Client: What part of the target does this antibody Fv cover?

Consultant: Two helical stretches, a strand and nearby loops of a MEKHLA domain-containing protein from the Terrabacteria group. The structures are models, so every binding effect is a prediction too.

Client: Here is the target: MIIKLYLLDKIKPKITEISFMIPPVPDTNNQFYLGHINLLRQSYERLIGKTFGPKDLTGLSLAQAIYKAPYVVVSHSTEPDPVFNYANLTAQKLFEFPWAEFCQLPSRQSAEVPNQMERQQLLDTVTRKGFIENYQGIRIAKSGRRFWIKNVTVWNLYDTDGIYQGQGAIYSHWETIG

And the starting design: VH: QVQLVQSGAEVKKPGSSVKVSCKASGGSISVHYVSWVRQAPGQGLEWMGWIFHKLRLTNYAQKFQGRVIITADESSNTAYMELNSLKSEDTAVYYCAKPDEELLIELRGPFGPTFSIWGQGTMVTVSS VL: DIVLTQTPLSLPVSLGDQASISCRSSQSLLNSDGDTYLHWYLQKPGQSPKLLIYKVSNRFSGVPDRFSGSGSGTDFTLKISRVEAEDLGVYFCSQVTSKNRVTFGAGTKLELK

Here is the predicted structure of the unmutated complex.
């Protein structure tokens, strides 16, 4: 009943549906979202021609290593105001959002208002070109703390049918801004 | 603005093959779908297949499975459609088509191939 | 594959008339993502097709306000509120499946009476 009232006729009820369907934290019970990690790796390798994550790992070991990696890995979905659908532990600590909050966060809200247009132009460019390397930008943690992200790679995600699934980002360098 | 320029008209005999080229300027042929669509004289549009070269993916309409080969060459920014074992009913204008940058930004989601940029068409005539 | 059936196949009009073109699919075009990838193209004589409407109702850049699209599920409509001479030609609907496969309707020829 309530879901019908949010409804269907005008816009997707994205925020309300996400609130009812918060994905569990990555752990062994969900294989650290191995299916999604495979999507990230396969899209990265096909578009960029380099290996995503540790070269010697596959399967659960890879997914666990990415989740616990000392670098940031994040991704967002495909809706018009895309929401994060993955953030590893380092991303959660850096942005000060635990998993459940991160997976409800529109990716645009992790940037300052002036830089949201620059971020949008980046995402539009990546959508057209497939990926970008060596990007940098200013991001915002939950507390309002500002930081540079540097040497960022952003890439489009495509499933085995070639359908766009969103965008991922990986980086190991950031600097707090005073 | 991205433009698609196709190779010239061809006259072929039944049983032979044709390979039509589609060169892009102002954007990459390899990083998104490039489709081939044909139109027989006085008839409608018929999708033949697409290539997403960077992902090494192709998809062919069932009617053309086994007869069509769609390829691309990233260095020349050119896509190709080869149709084998030609018959008189393959007489048609052959178009290449792809989404433009505006459409890719506007759609963003899993929308599949949508055709905002079309080549000028290549007439292929199959006659004995 | 999904079959798109357009009606009418020929639509004679006078300039200034309202025109309505139907596209019916053999199965629902509602994707699991909640979107419908049903598009409309116009092909003028001697020209390549041009995109008019994407995802049922969204006008492509440069398309006049007199064009509108609507529908859901299996039934879709393209309307022209006041036909102008530049609108004459053949209109095609198309769809894209969840497997990125494309089909077209047979076309509707919009022509002067």

Consultant: Numbering is sequential along each chain. HC and LC mark the antibody's heavy and light chains; unprefixed residues are the target's.

Client: What do glutamine in place of HC Phe52 and isoleucine in place of HC Leu57 do to affinity?

Consultant: They lower it sharply in the prediction, leaving no reliable pose. HC Phe52 packs against Tyr158, while HC Leu57 only grazes the site. Losing the aromatic ring may be the larger cost.

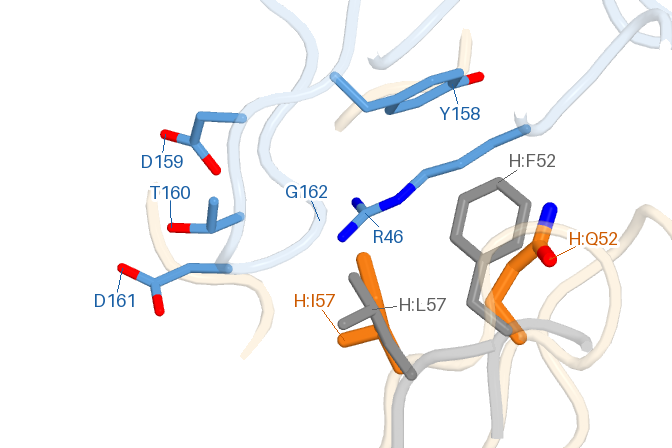
HC Gln52 and HC Ile57 near Tyr158 and Asp159–Gly162, with old side chains gray, new ones orange and target residues blue. Here and below, any dashes link polar atoms that lie close in one sampled model; the text counts only contacts that most of the models share.

Client: What's the likely effect of methionine in place of HC Val31 and aspartate in place of HC Arg108?

Consultant: Likely a loss in binding, with placement uncertain. HC Val31 rests on Lys129, and HC Arg108 brushes Asp124, which might repel an aspartate.

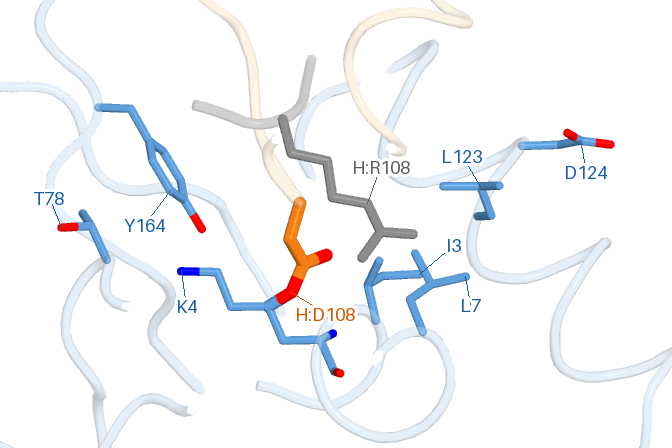
Aspartate in place of HC Arg108, with Thr78, Asp124 and Tyr164.

Client: With arginine in place of HC Lys54 and tyrosine in place of HC Leu57, is binding better or worse?

Consultant: Predicted worse, without a dependable pose. HC Lys54 lies against Leu47, and both replacements are bulkier, so crowding is possible.

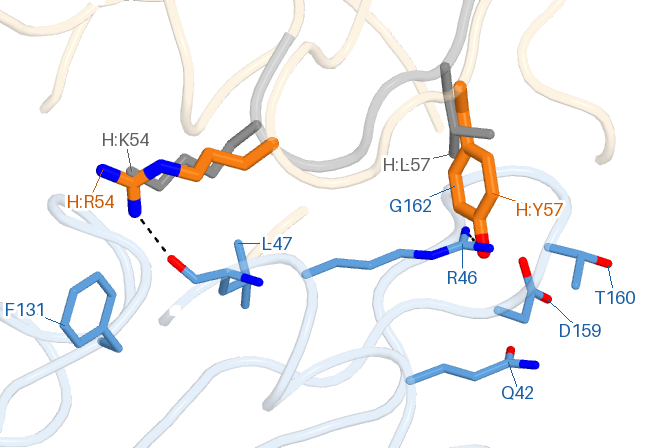
HC Arg54 and HC Tyr57, with Arg46, Leu47 and Thr160.

Client: Quick question: do alanine in place of HC Pro99 and asparagine in place of LC Asp35 improve binding?

Consultant: Yes, predicted binding goes up, and this mutant becomes the current lead. The contacts don't explain it: neither position steadily touches the target before or after, and LC Asn100 loses its hydrogen bond to the Asp161 backbone.

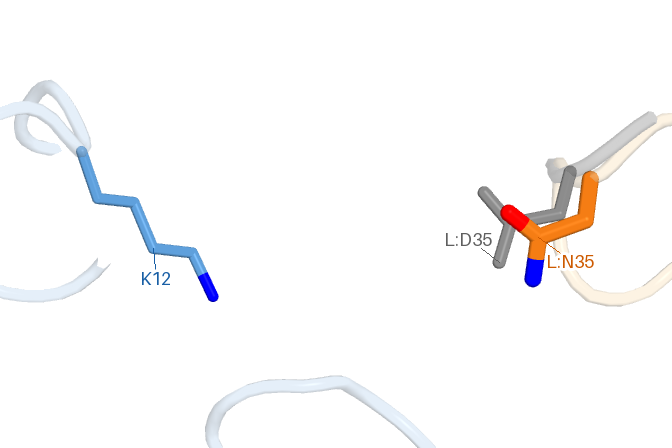
Asparagine in place of LC Asp35, with Lys12.

Client: Is complex formation favoured by threonine in place of HC Gly109 and alanine in place of LC Ser98?

Consultant: It is essentially unaffected in the model, so the current lead stays. The threonine packs against Thr78 and Tyr164, where glycine only skims Tyr164; LC position 98 still just grazes Ile163. Added contact needn't pay.

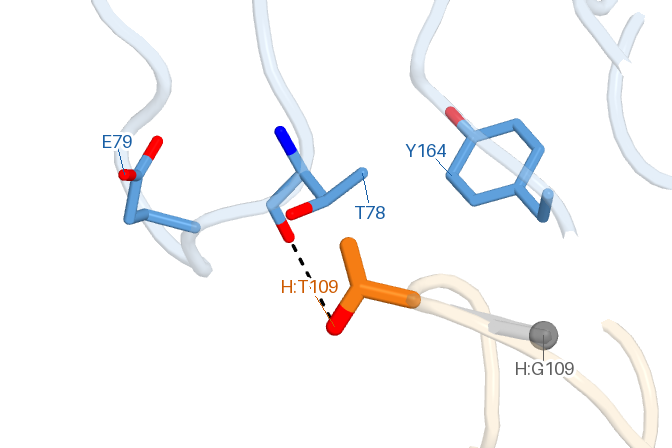
Threonine in place of HC Gly109, with Thr78, Glu79 and Tyr164.

Client: What do tyrosine in place of HC Leu55 and valine in place of HC Leu104 do to affinity?

Consultant: Predicted affinity falls steeply, and no convincing pose emerges. HC Leu104 hardly reaches Thr127, but HC Leu55 nestles among Arg46, Leu47 and Tyr158, its backbone hydrogen-bonded to Arg46. A rigid ring may not fit there.

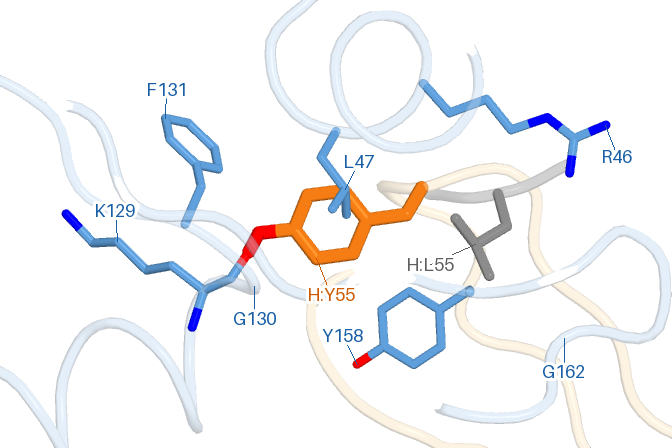
Tyrosine in place of HC Leu55, with Arg46, Leu47 and Tyr158.

Client: What's the likely effect of tyrosine in place of HC Glu106 and isoleucine in place of HC Gly109?

Consultant: Likely no real change, and neither is kept. Neither new side chain makes steady contact, although HC Pro110 now meets Tyr164 and LC Asn100 regains its Asp161 backbone bond.

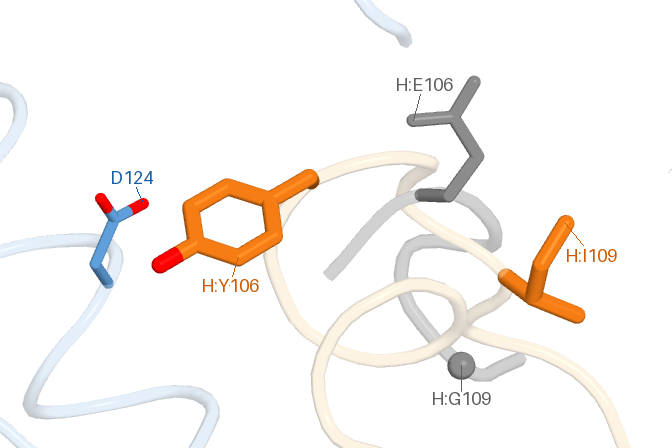
HC Tyr106 and HC Ile109, with Asp124 and the old binder overlaid on the new pose.

Client: Do leucine in place of HC Lys54 and leucine in place of LC Asn100 bind better or worse than the current lead?

Consultant: Far worse, by prediction, and the pose shifts. Contacts with Leu47 and Ile163 persist, but leucine's side chain cannot replace the hydrogen bond from LC Asn100 to the Gly162 backbone, which may contribute.

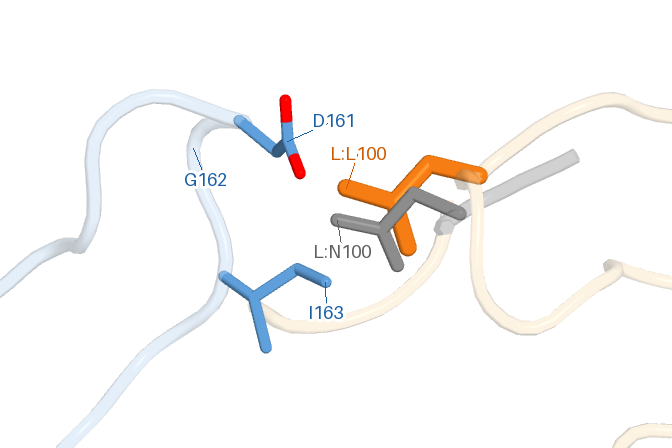
Leucine in place of LC Asn100, with Asp161, Gly162 and Ile163.

Client: Do phenylalanine in place of HC His32, phenylalanine in place of HC Tyr33 and alanine in place of HC Gly109 improve binding?

Consultant: No, predicted binding is much weaker, with no trustworthy pose. HC His32 and HC Gly109 make only glancing contacts, whereas HC Tyr33 hydrogen-bonds to the Gly162 backbone. Its missing hydroxyl is a plausible cause.

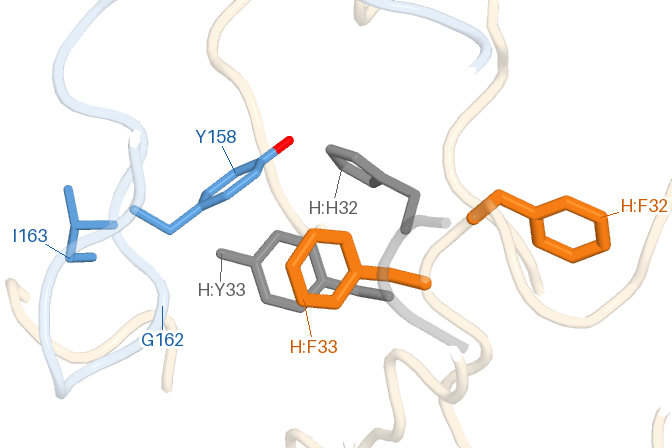
HC Phe32 and HC Phe33 overlaid on the earlier pose, with Tyr158, Gly162 and Ile163.

Client: Is complex formation favoured by histidine in place of HC Phe52 and arginine in place of LC Tyr54?

Consultant: Strongly disfavoured in the model, and the pose is unresolved. Histidine's smaller, polar ring may suit Tyr158 poorly. LC Tyr54, a framework residue without steady target contact, could matter indirectly.

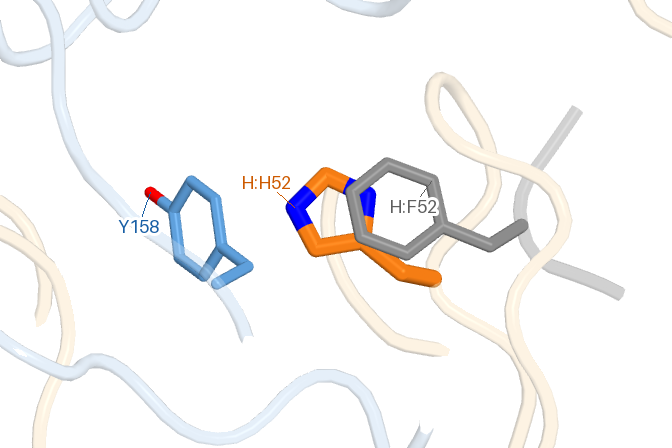
Histidine in place of HC Phe52, with Tyr158.

Client: What do tryptophan in place of HC Phe52, valine in place of HC Leu55 and aspartate in place of HC Ile105 do to affinity?

Consultant: They cut predicted affinity heavily, leaving placement in doubt. The first two alter residues packed against Tyr158. HC Ile105 lies on Asp124 and Arg128, so aspartate could sacrifice packing and put like charges together.

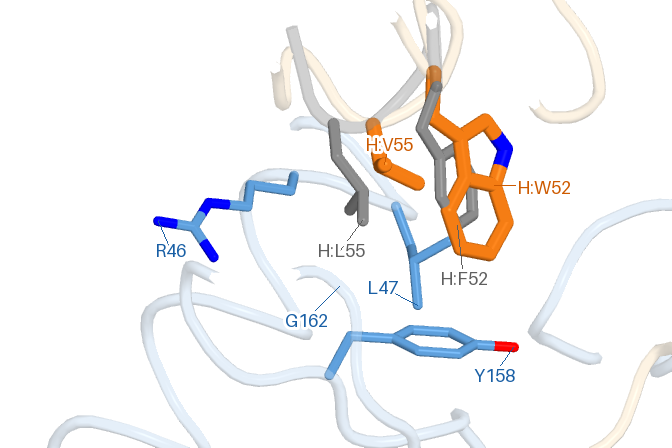
HC Trp52 and HC Val55, with Arg46, Leu47 and Tyr158.

Client: What's the likely effect of asparagine in place of HC Phe52, methionine in place of HC Ile105 and proline in place of HC Arg108?

Consultant: Likely a large loss in binding, without a credible pose. The ring against Tyr158 goes, the side chain on Asp124 and Arg128 changes shape, and proline may distort CDR-H3. Their effects can't be separated.

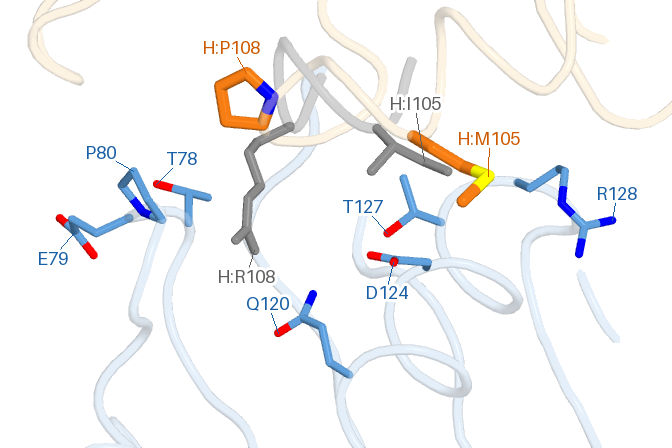
HC Met105 and HC Pro108, with Pro80, Asp124 and Arg128.

Client: With glutamine in place of HC His32 and asparagine in place of HC Gly109, is binding better or worse?

Consultant: Predicted better, and both join the current lead. The glutamine, like histidine, just grazes Tyr158. The asparagine packs against Tyr164, HC Pro110 gains Tyr158 and Tyr164, and LC Asn100 bonds to the Asp161 backbone. CDR-H3 may sit better, though similar contacts appear in earlier mutants without benefit.

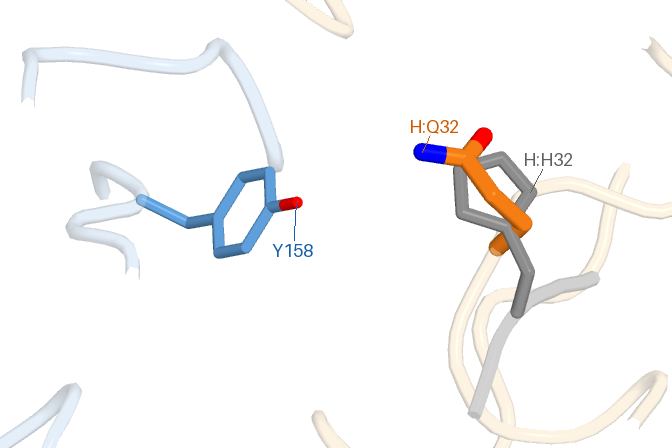
Glutamine in place of HC His32, with Tyr158.

Client: Do serine in place of HC Tyr33, tyrosine in place of HC Trp50 and tyrosine in place of HC Leu104 improve binding?

Consultant: No, predicted binding is far weaker. HC Tyr50 gains a hydrogen bond to the Asp161 backbone, and HC Tyr104 one to Tyr158. But serine loses HC Tyr33's hold on Gly162, LC Asn100 also lets go of Gly162, and HC Arg108 loses its Pro80 backbone bond. The new bonds apparently don't compensate.

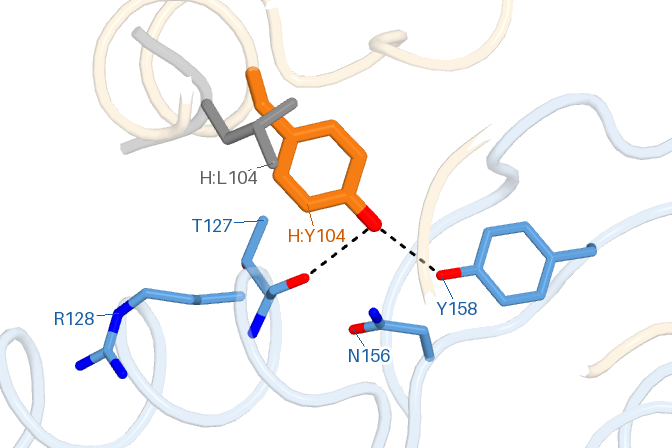
Tyrosine in place of HC Leu104, with Thr127, Arg128 and Tyr158.

Client: Is complex formation favoured by methionine in place of HC Leu55, leucine in place of HC Pro110 and leucine in place of LC Asp33?

Consultant: Favoured in the model, so all three enter the current lead. HC Met55 keeps leucine's contacts and also reaches Ser43, perhaps because it is longer and flexible. HC Leu110 keeps Tyr164 but loses Tyr158, LC Leu33 brushes Thr78, and LC Asn100 loses its Gly162 bond. No single change can take the credit.

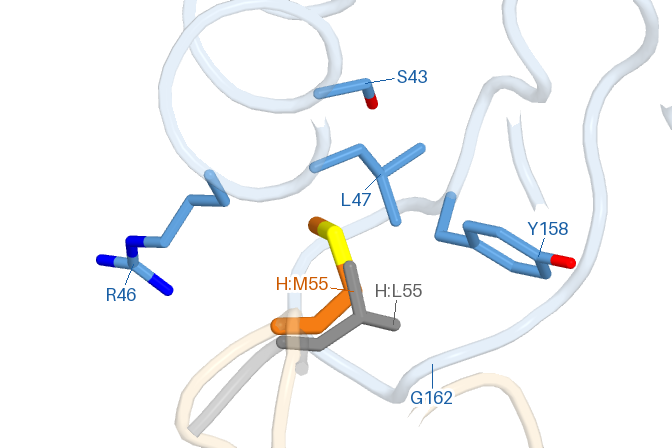
Methionine in place of HC Leu55, with Ser43, Arg46, Leu47 and Tyr158.

Client: What do phenylalanine in place of HC Glu101 and methionine in place of HC Leu110 do to affinity?

Consultant: They lower it greatly in the prediction, and the pose moves. HC Glu101's salt bridge with Arg128 gives way to packing on Thr127, and the methionine loses Tyr164. Both losses may matter.

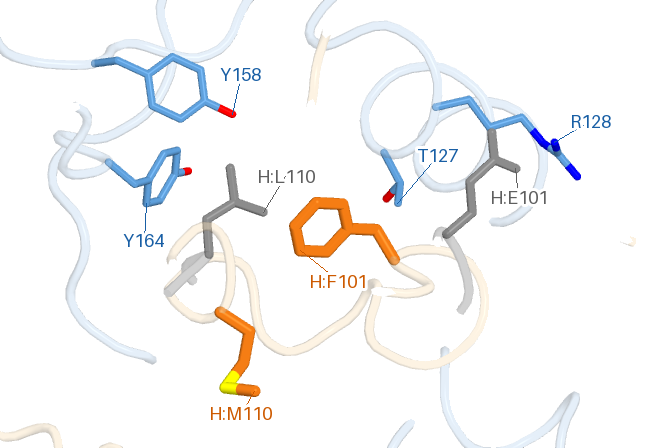
HC Phe101 and HC Met110, with Thr127, Arg128 and Tyr164.

Client: What's the likely effect of glutamate in place of HC Lys54 and valine in place of LC Asn100?

Consultant: Likely a major loss in binding, despite a new salt bridge from HC Arg108 to Asp124. The glutamate still touches Leu47, and the valine packs against Asp161 and Ile163 but loses asparagine's hydrogen bond. As with the leucine pair, either position could be responsible.

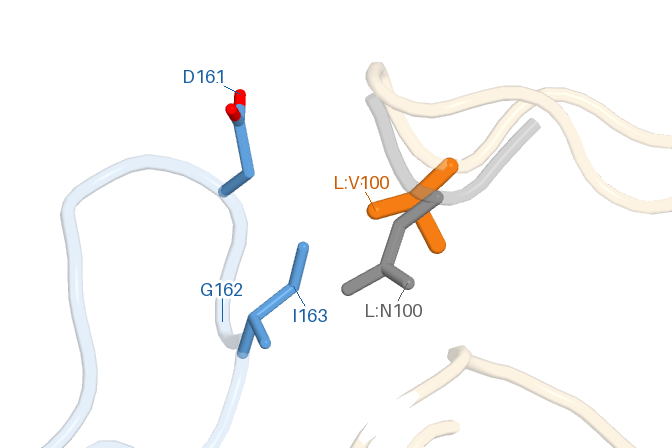
Valine in place of LC Asn100, with Asp161, Gly162 and Ile163.

Client: Which design comes out best?

Consultant: The one carrying HC Gln32, HC Met55, HC Ala99, HC Asn109, HC Leu110, LC Leu33 and LC Asn35. It is predicted to bind far better than the start, with a confidently modelled interface.

Its sequence is: VH: QVQLVQSGAEVKKPGSSVKVSCKASGGSISVQYVSWVRQAPGQGLEWMGWIFHKMRLTNYAQKFQGRVIITADESSNTAYMELNSLKSEDTAVYYCAKADEELLIELRNLFGPTFSIWGQGTMVTVSS VL: DIVLTQTPLSLPVSLGDQASISCRSSQSLLNSLGNTYLHWYLQKPGQSPKLLIYKVSNRFSGVPDRFSGSGSGTDFTLKISRVEAEDLGVYFCSQVTSKNRVTFGAGTKLELK

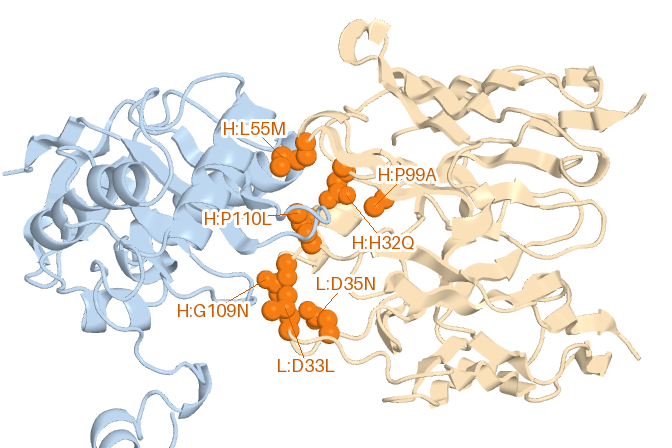
The final complex, target pale blue and binder pale orange, with changed side chains as orange spheres.

Client: So what does this target want?

Consultant: The predictions favour HC Phe52's ring against Tyr158, a flexible hydrophobic side chain at HC 55 beside Arg46 and Leu47, and aliphatic packing from HC Ile105 on Asp124 and Arg128 and from HC Leu110 on Tyr164. They also favour polar partners for the Asp161–Gly162 backbone, supplied by HC Tyr33 and LC Asn100, and opposite charges: HC Glu101 with Arg128, and LC Lys99, never varied, with Asp161.

They argue against replacing HC Phe52 or HC Lys54, putting a ring at HC 55, or trading those polar contacts for hydrophobic ones. Every mutant combines changes, so each preference remains an inference.